# Substitutions in an antibody Fv against a heavy metal transport/detoxification protein

The antibody covered one helix of the target, the loop following it, and a neighbouring strand with the turn at its end. This surface, which mixed charged and polar side chains with exposed backbone, belonged to a heavy metal transport/detoxification protein from Propionibacteriaceae, possibly one domain of it. All structures and binding outcomes described here came from computation, not from experiment.

Target sequence: MKSKYVVTGMTCGHCVNHVTEEVSALPGVRKVKVKLDDGSMAITSAEPIDFDAIKAAVTEAGEDYQVQPA

Starting Fv: VH: QVQLQESGPGLVKPSETLSLTCTVSGGSMTSEHLHWGWIRQPPGKGLEWIGSIDPDGSTNYNPSLKSRVTISVDTSKNQFSLKMNSMTAADTAVYYCARLVVREDYDSPGRILGYFSYWGQGTLVTVSS VL: QSALTQPPSVSGAPGQRVAISCTGSSAEIGPDNYVHWYQQLPRTAPKLLIYGGSYRASGVPDRFSGSQSGTSASLVITGLQPEDEADYFCQSYPSSSGISVFGTGTKVTVL

Backbone model:
């Protein structure tokens, strides 16, 4: 399944690299695509992912980042 | 948080097969961006990459070890393993498992990162009769 | 398999700058791939220090910096501290082969 989010607070390409790495480690995640220009994040996964887990992973990548469902 | 832990025998007789398992906790092994590697370090010496495996079971091996190494993965058990045949005293080393991040660098499309983000604590394997 | 070339050791007094070189063939280090760096404190596992040539891993102080040009990379430690005494390894990932190549390692001694 594919779920969509918006991540705010990323200012650079390695911010994107960090968010991608942390979200990729979440249970059931198969693929993550993040774009810096609009903050979009698309997650391909076997099962629905708990939004609190997504928030925790994004926060681990950077304290100033926030994420909302798209 | 993600943790990796090696397990297996600490002593192997010459000519026998080493079998190690790495258990991944605090994260999953299903993402195409995360591969899983084995690295060893003889006492007092440097790091030598052994090989890696992706979630689909595709492997890459160090060419100098390829003839005697098999790496496998079981994503449902959050484990991957190393088998190395025909062990000798020269194979005495600390064996590490590690998570390998493989994806495009956002700043340079088409250019692949490829770094070991988390390491197990290592397990000493001694080859002795 | 070849290893990337590093000096066996470097040393400096507290507060000084040390630099560690990492060199390889054009197949190992070049415009298509990155050099990464690991710190190995005595009797511990390696820990990611620098990735993608110059990005610091989480929690790494800014006195550590990395750069990459041509077939070479460099790790620089400024403001050298006693806890920086460790072995340092570079690594490249030539993505066309999927092979990981480690450097020979450099022991940093704090005088």
């Amino acid at each position: 399944m594919k779920s969509k989010y918006v991540v705010t607070g990323m200012t650079c390409g390695h911010c994107v690299n960090h968010v991608t790495e942390e979200v990729s480690a979440l249970p059931g995640v198969r693929k993550v695509k993040v774009k810096l220009d609009d903050g979009s994040m698309a997650i391909t996964s076997a099962e629905p992912i708990d939004f609190d887990a997504i928030k925790a992973a994004v926060t681990e990548a950077g304290e100033d980042y926030q994420v909302q469902p798209a | 948080q993600v943790q990796l832990q090696e397990s297996g025998p600490g002593l192997v007789k010459p000519s026998e097969t080493l079998s190690l398992t790495c258990t991944v906790s605090g994260g999953s092994m299903t993402s195409e961006h995360l591969h899983w590697g084995w690295i060893r370090q003889p006492p007092g010496k440097g790091l030598e990459w052994i090989g890696s495996i992706d979630p689909d079971g595709s492997t890459n091996y160090n060419p100098s070890l390829k003839s005697r190494v098999t790496i496998s993965v079981d994503t449902s058990k959050n484990q991957f393993s190393l088998k190395m045949n025909s062990m000798t005293a020269a194979d005495t080393a600390v064996y590490y498992c590690a998570r390998l991040v493989v994806r495009e660098d956002y700043d340079s499309p088409g250019r692949i990162l490829g770094y070991f983000s988390y390491w197990g604590q290592g397990t000493l394997v001694t080859v002795s009769s | 398999q070849s290893a990337l070339t590093q000096p066996p050791s470097v040393s400096g007094a507290p507060g000084q700058r040390v630099a560690i070189s990492c060199t390889g063939s054009s197949a190992e280090i070049g415009p298509d791939n990155y050099v990464h760096w690991y710190q190995q404190l005595p009797r511990t596992a390696p820990k990611l220090l620098i990735y993608g040539g110059s990005y610091r891993a989480s929690g790494v102080p800014d006195r550590f910096s990395g750069s990459q040009s041509g077939t070479s990379a460099s790790l620089v430690i400024t403001g050298l501290q006693p806890e920086d005494e460790a072995d340092y390894f570079c690594q490249s990932y030539p993505s066309s082969s999927g092979i990981s190549v480690f450097g020979t390692g450099t022991k940093v001694t704090v005088l």

Residues were numbered sequentially along each chain, without an antibody numbering scheme. Each variant was made from, and compared with, the working design, meaning the best one up to that point.

## Heavy-chain Tyr106 to Phe

Changing Tyr106 to Phe in CDR-H3 was predicted to diminish binding. The tyrosine had rested against target Gly13, Val16, Lys35 and Leu36, hydrogen bonding to Asn17 through its backbone and to the Leu36 backbone through its hydroxyl. The variant could not be placed reliably, but loss of that hydroxyl was the likely cause. Tyr106 was retained.

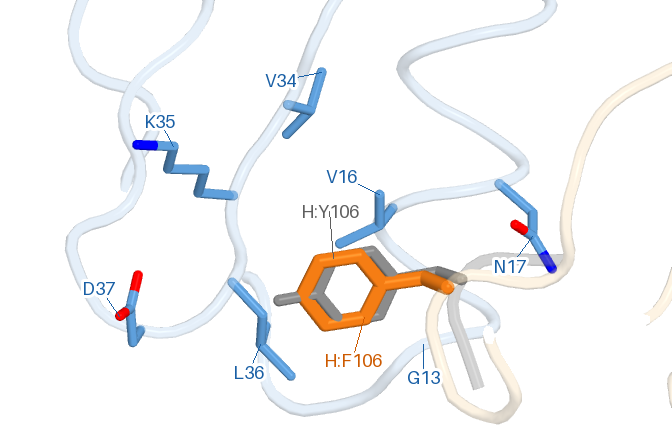
Heavy-chain Tyr106 to Phe near target Gly13, Val16, Asn17, Lys35 and Leu36, with the old side chain gray, the new one orange and target residues blue. Only one of the repeated predictions is pictured each time, with dashes for its possible hydrogen bonds; some don't hold up in repeat predictions, and the text doesn't count them.

## Heavy-chain Val101 to Met

With Val101 changed to Met in CDR-H3, predicted affinity was essentially unchanged. Both side chains leaned on target Glu21, so the extra length found no new partner, while heavy-chain Asp107 lost contact with target Gly13. The valine stayed.

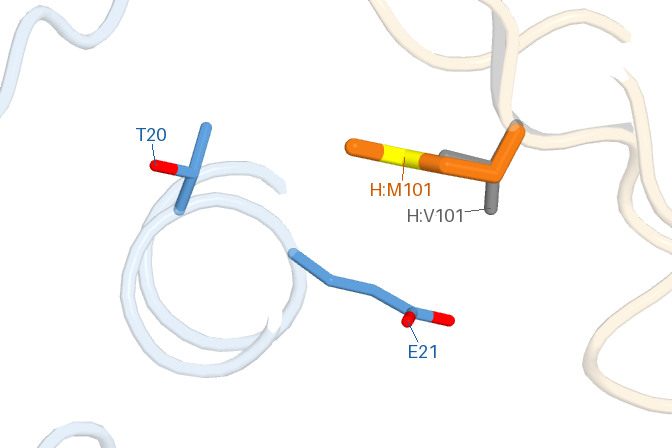
Heavy-chain Val101 to Met beside target Thr20 and Glu21.

## Heavy-chain Glu104 to Pro and light-chain Ala57 to Arg

Together, Glu104 to Pro in CDR-H3 and Ala57 to Arg in CDR-L2 were predicted to boost binding. Position 104 only grazed target Asn17 before and after. Ala57 had lacked a stable contact, whereas the arginine formed a salt bridge with target Glu21. That charge pairing offered a plausible explanation, although proline might also have stiffened its loop, and neither substitution was tested alone. Both entered the working design.

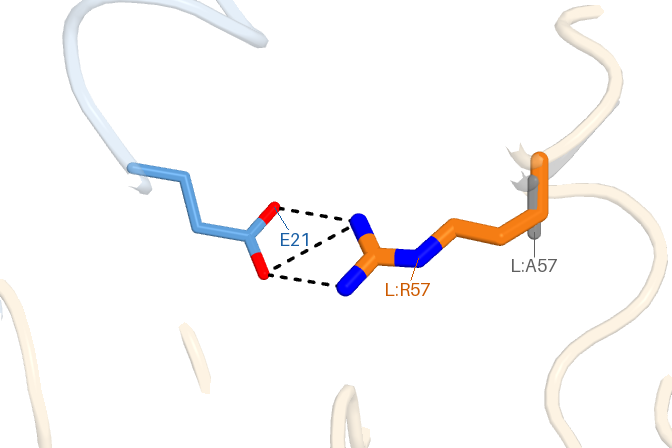
Light-chain Ala57 to Arg beside target Glu21.

## Heavy-chain Leu100 to Ile

Leu100 to Ile in CDR-H3 left predicted binding about level. Neither isomer engaged the target consistently, and the leucine was kept.

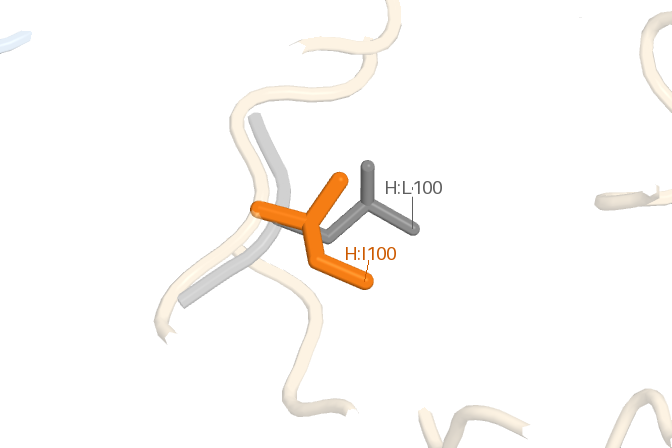
Heavy-chain Leu100 to Ile, with no target residue close enough to be drawn.

## Light-chain Arg56 to His

Replacing Arg56 with His in CDR-L2 made little difference to predicted affinity. Each residue merely brushed target His14, suggesting that the positive charge mattered little at this peripheral site. The substitution was not adopted.

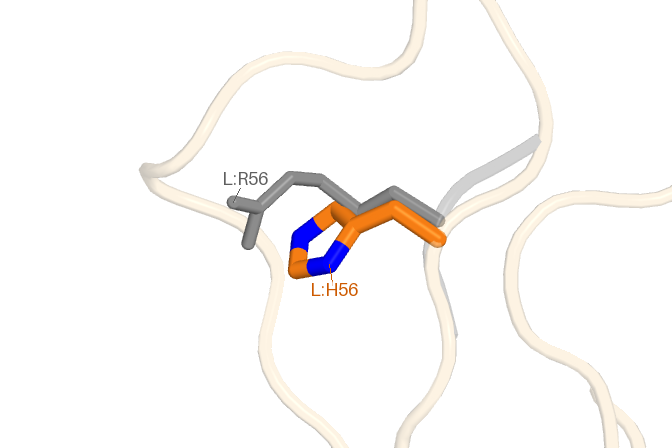
Light-chain Arg56 to His, with no target residue in drawing range.

## Heavy-chain Ser31 to Arg and His33 to Ala

Predicted affinity was far lower after Ser31 to Arg and His33 to Ala, both in CDR-H1. Ser31 had sat against target Ser24 and paired its backbone with that of Val29. His33 had contacted target Lys31 and hydrogen bonded to the Val32 backbone. No dependable binding mode emerged. Crowding by arginine near the target's basic Arg30, removal of the histidine ring, or both could have been responsible, and the pair was discarded.

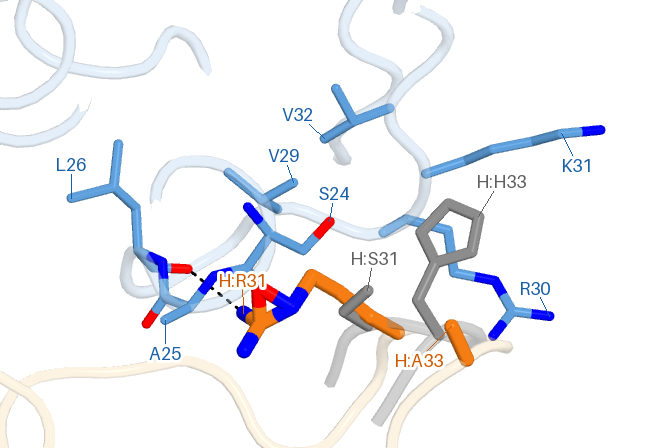
Heavy-chain Ser31 to Arg and His33 to Ala near target Ser24, Val29, Arg30, Lys31 and Val32.

## Heavy-chain Leu34 to Arg and Tyr115 to Arg

Combining Leu34 to Arg in CDR-H1 with Tyr115 to Arg in CDR-H3 was predicted to diminish binding sharply. Leu34 had covered target Ser24 and Ala25, and Tyr115 had lain against target Glu21 and hydrogen bonded to it. The variant's position was uncertain. A long, charged side chain may have fitted poorly over the small helix residues, and Glu21 already paired with heavy-chain Arg99 and light-chain Arg57. The two effects could not be separated, and neither substitution was kept.

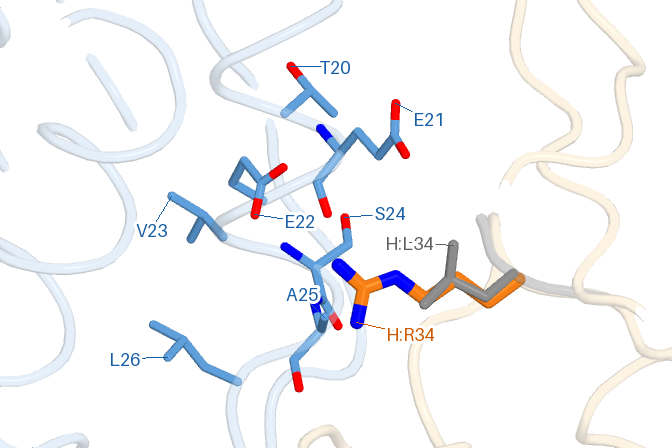
Heavy-chain Leu34 to Arg near target Glu21, Ser24 and Ala25, with the variant laid onto the earlier design's pose.

## Heavy-chain Ser31 to Glu and Tyr106 to Ala

Ser31 to Glu with Tyr106 to Ala gave a much lower predicted affinity. The complex could not be modelled with confidence. Alanine removed the ring and hydroxyl that had met target Leu36 and its neighbours, while glutamate brought bulk and charge next to target Ser24. Either might have contributed, and the working design stood.

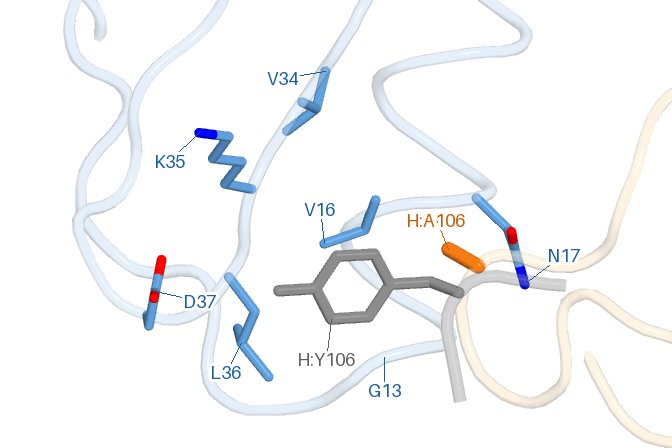
Heavy-chain Tyr106 to Ala near target Gly13, Val16, Lys35 and Leu36.

## Heavy-chain Ser31 to Thr

On its own, Ser31 to Thr was predicted to diminish binding. Threonine kept the hydroxyl and added only a methyl group, yet the variant had no reliable placement. This suggested little spare room where the serine met target Ser24 and Val29, consistent with the variants carrying Arg or Glu there. Ser31 remained.

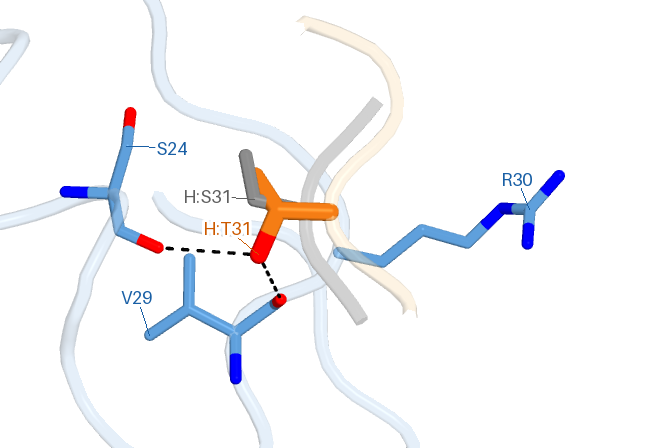
Heavy-chain Ser31 to Thr beside target Ser24, Val29 and Arg30.

## Heavy-chain Tyr106 to Met

Predicted affinity was far lower for Tyr106 to Met, and the binding mode was unresolved. Methionine offered neither a flat ring against target Gly13, Val16 and Lys35 nor a hydroxyl for the Leu36 backbone. The larger loss than with Phe implied that the ring mattered as well. The tyrosine was kept.

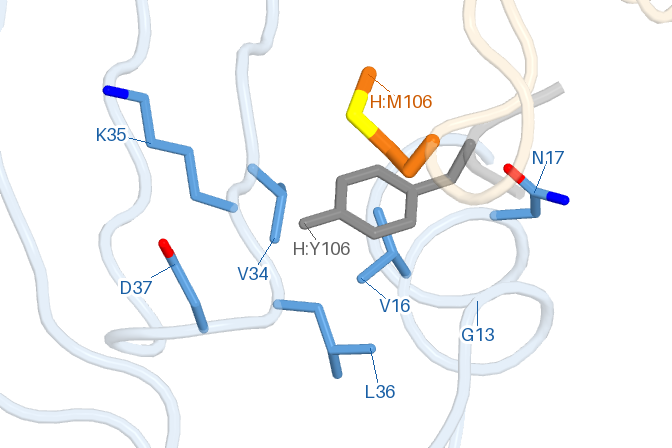
Heavy-chain Tyr106 to Met among target Gly13, Val16, Lys35 and Leu36.

## Heavy-chain Glu32 to Asp and Leu113 to Gln

Glu32 to Asp in CDR-H1, made with Leu113 to Gln in CDR-H3, was predicted to diminish binding greatly. Glu32 had paired its backbone with target Arg30 and lain along Lys31, whereas Leu113 had only skimmed target Asn17. No trustworthy complex was obtained. The shorter aspartate may have disturbed the pairing, or the polar glutamine may have unsettled CDR-H3. Both were dropped.

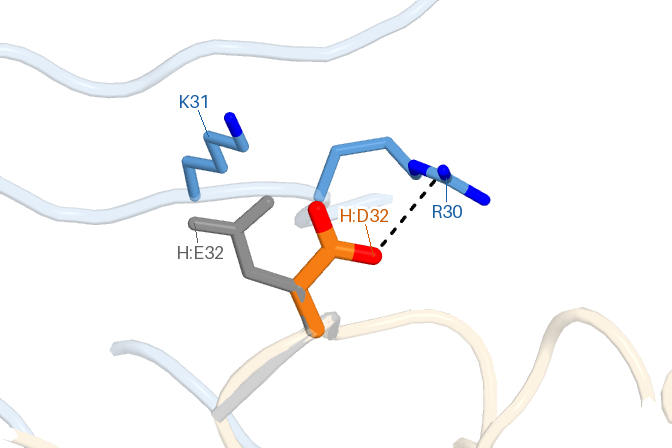
Heavy-chain Glu32 to Asp beside target Arg30 and Lys31.

## Heavy-chain Arg103 to Met

Arg103 to Met in CDR-H3 was predicted to boost binding substantially. The arginine had hydrogen bonded to target Asn17 and touched Thr20. Methionine gave up that bond but settled against Asn17, Thr20 and Glu21, and heavy-chain Ser31 gained a hydrogen bond to target Ser24. A flexible, uncharged side chain apparently fitted this helix face better, perhaps because it was less costly to shield from water. Met103 joined the working design.

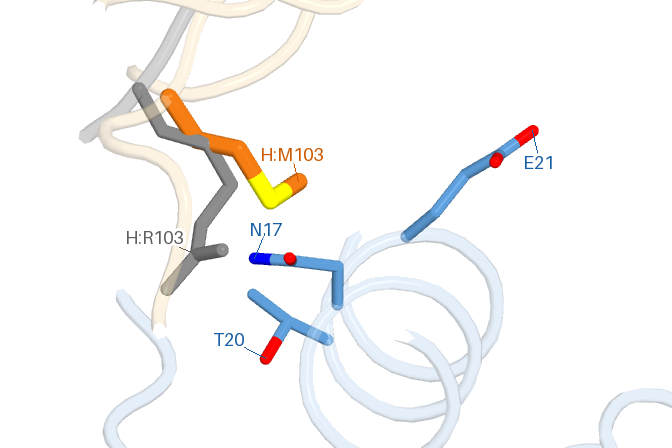
Heavy-chain Arg103 to Met beside target Asn17, Thr20 and Glu21.

## Heavy-chain Tyr106 to Phe and Ser117 to Asn

When Tyr106 to Phe was paired with Ser117 to Asn, also in CDR-H3, predicted affinity was much lower. The hydroxyl that bonded to target Leu36 was again removed, while Ser117 had made only glancing contact with target Glu21. The placement was unreliable, and because the working design had changed since Phe was first tried, the larger drop could not be assigned to Asn117. Neither was carried forward.

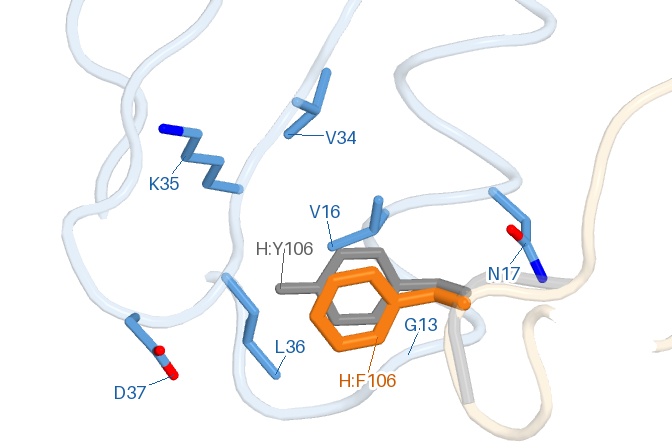
Heavy-chain Tyr106 to Phe near target Val16, Asn17, Lys35 and Leu36.

## Light-chain Tyr51 to Thr

The framework substitution Tyr51 to Thr had no clear effect on predicted binding. Faint contacts with target His14 and His18 disappeared, while light-chain Arg57 came to rest against His18, possibly compensating. Tyr51 was left in place.

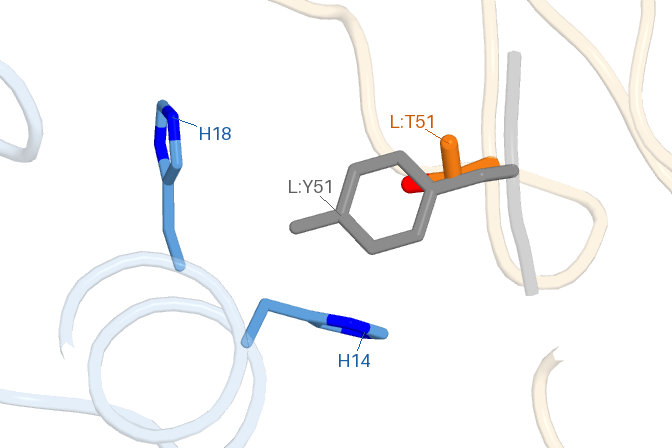
Light-chain Tyr51 to Thr near target His14 and His18.

## Heavy-chain His33 to Asn

Predicted affinity held roughly steady with His33 to Asn. In the working design, the histidine contacted target Thr20 and Ser24 and hydrogen bonded to the Val32 backbone. Asparagine instead hydrogen bonded to Ser24, and heavy-chain Met103 lost contact with target Glu21. One polar interaction seemed able to replace another here, but His33 was retained.

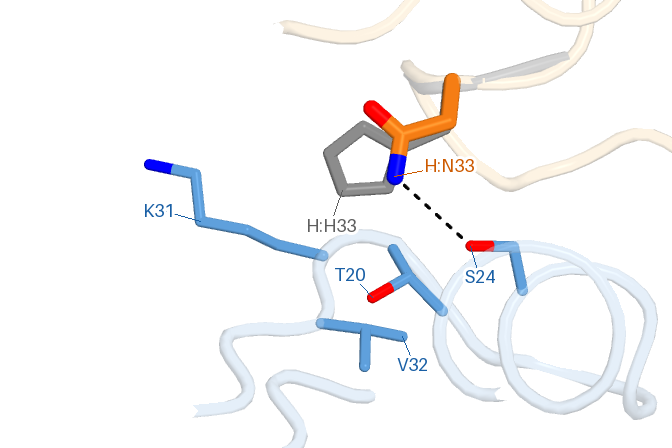
Heavy-chain His33 to Asn near target Thr20, Ser24, Lys31 and Val32.

## Light-chain Tyr55 to His

Predicted affinity was higher after Tyr55 to His in CDR-L2. Both rings lay against target His14, so the contacts did not explain the gain. His55 was adopted.

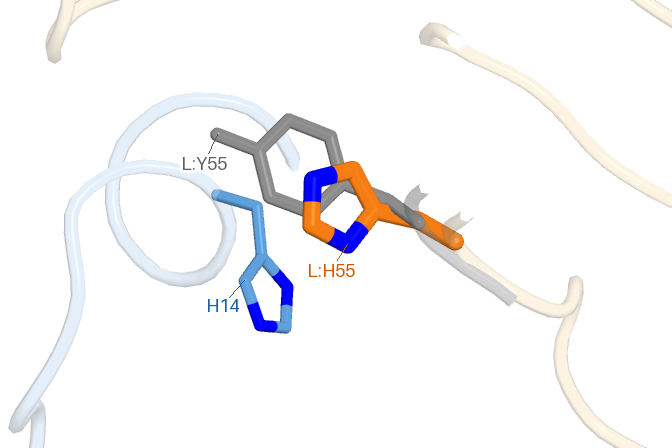
Light-chain Tyr55 to His beside target His14.

## The final design

The best design carried heavy-chain Arg103 to Met and Glu104 to Pro, with light-chain Tyr55 to His and Ala57 to Arg. Its interface was modelled with confidence, and its predicted affinity was far higher than that of the starting Fv.

Final Fv: VH: QVQLQESGPGLVKPSETLSLTCTVSGGSMTSEHLHWGWIRQPPGKGLEWIGSIDPDGSTNYNPSLKSRVTISVDTSKNQFSLKMNSMTAADTAVYYCARLVVMPDYDSPGRILGYFSYWGQGTLVTVSS VL: QSALTQPPSVSGAPGQRVAISCTGSSAEIGPDNYVHWYQQLPRTAPKLLIYGGSHRRSGVPDRFSGSQSGTSASLVITGLQPEDEADYFCQSYPSSSGISVFGTGTKVTVL

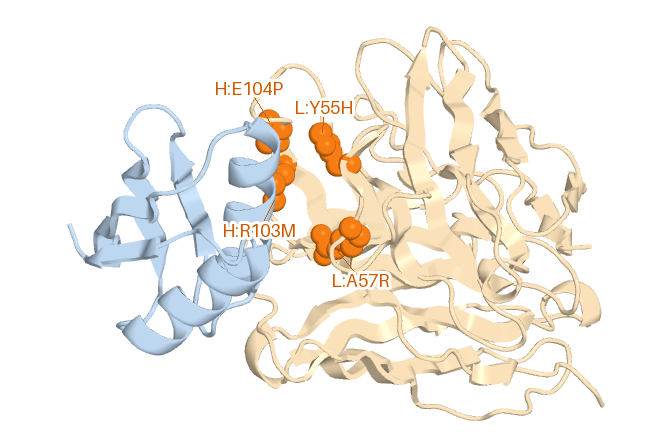
The whole final complex, with the target pale blue, the binder pale orange and side chains that differ from the start as orange spheres.

## What the predictions favored

At one end of the site, the predictions favored heavy-chain Tyr106, with its ring against target Gly13, Val16, Lys35 and Leu36 and its hydroxyl bonded to the Leu36 backbone. At the other, heavy-chain Ser28 and Thr30 to His33 hydrogen bonded to the target backbone between Ala25 and Val32. That stretch was best served by a small serine at heavy-chain position 31, while position 33 accepted either His or Asn.

Along the helix, the preferred arrangement placed uncharged heavy-chain Met103 over target Asn17, Thr20 and Glu21, beside heavy-chain Pro104, whose backbone bonded to Asn17. Target Glu21 was met by heavy-chain Arg99 and Tyr115 and light-chain Arg57, and target His14 by light-chain His55.

The predictions argued against replacing heavy-chain Tyr106 or enlarging Ser31. They also disfavored the heavy-chain pairs Arg34 with Arg115 and Asp32 with Gln113, although individual effects remained unresolved. The substitutions tried at heavy-chain positions 100 and 101 and light-chain positions 51 and 56 offered no clear predicted benefit.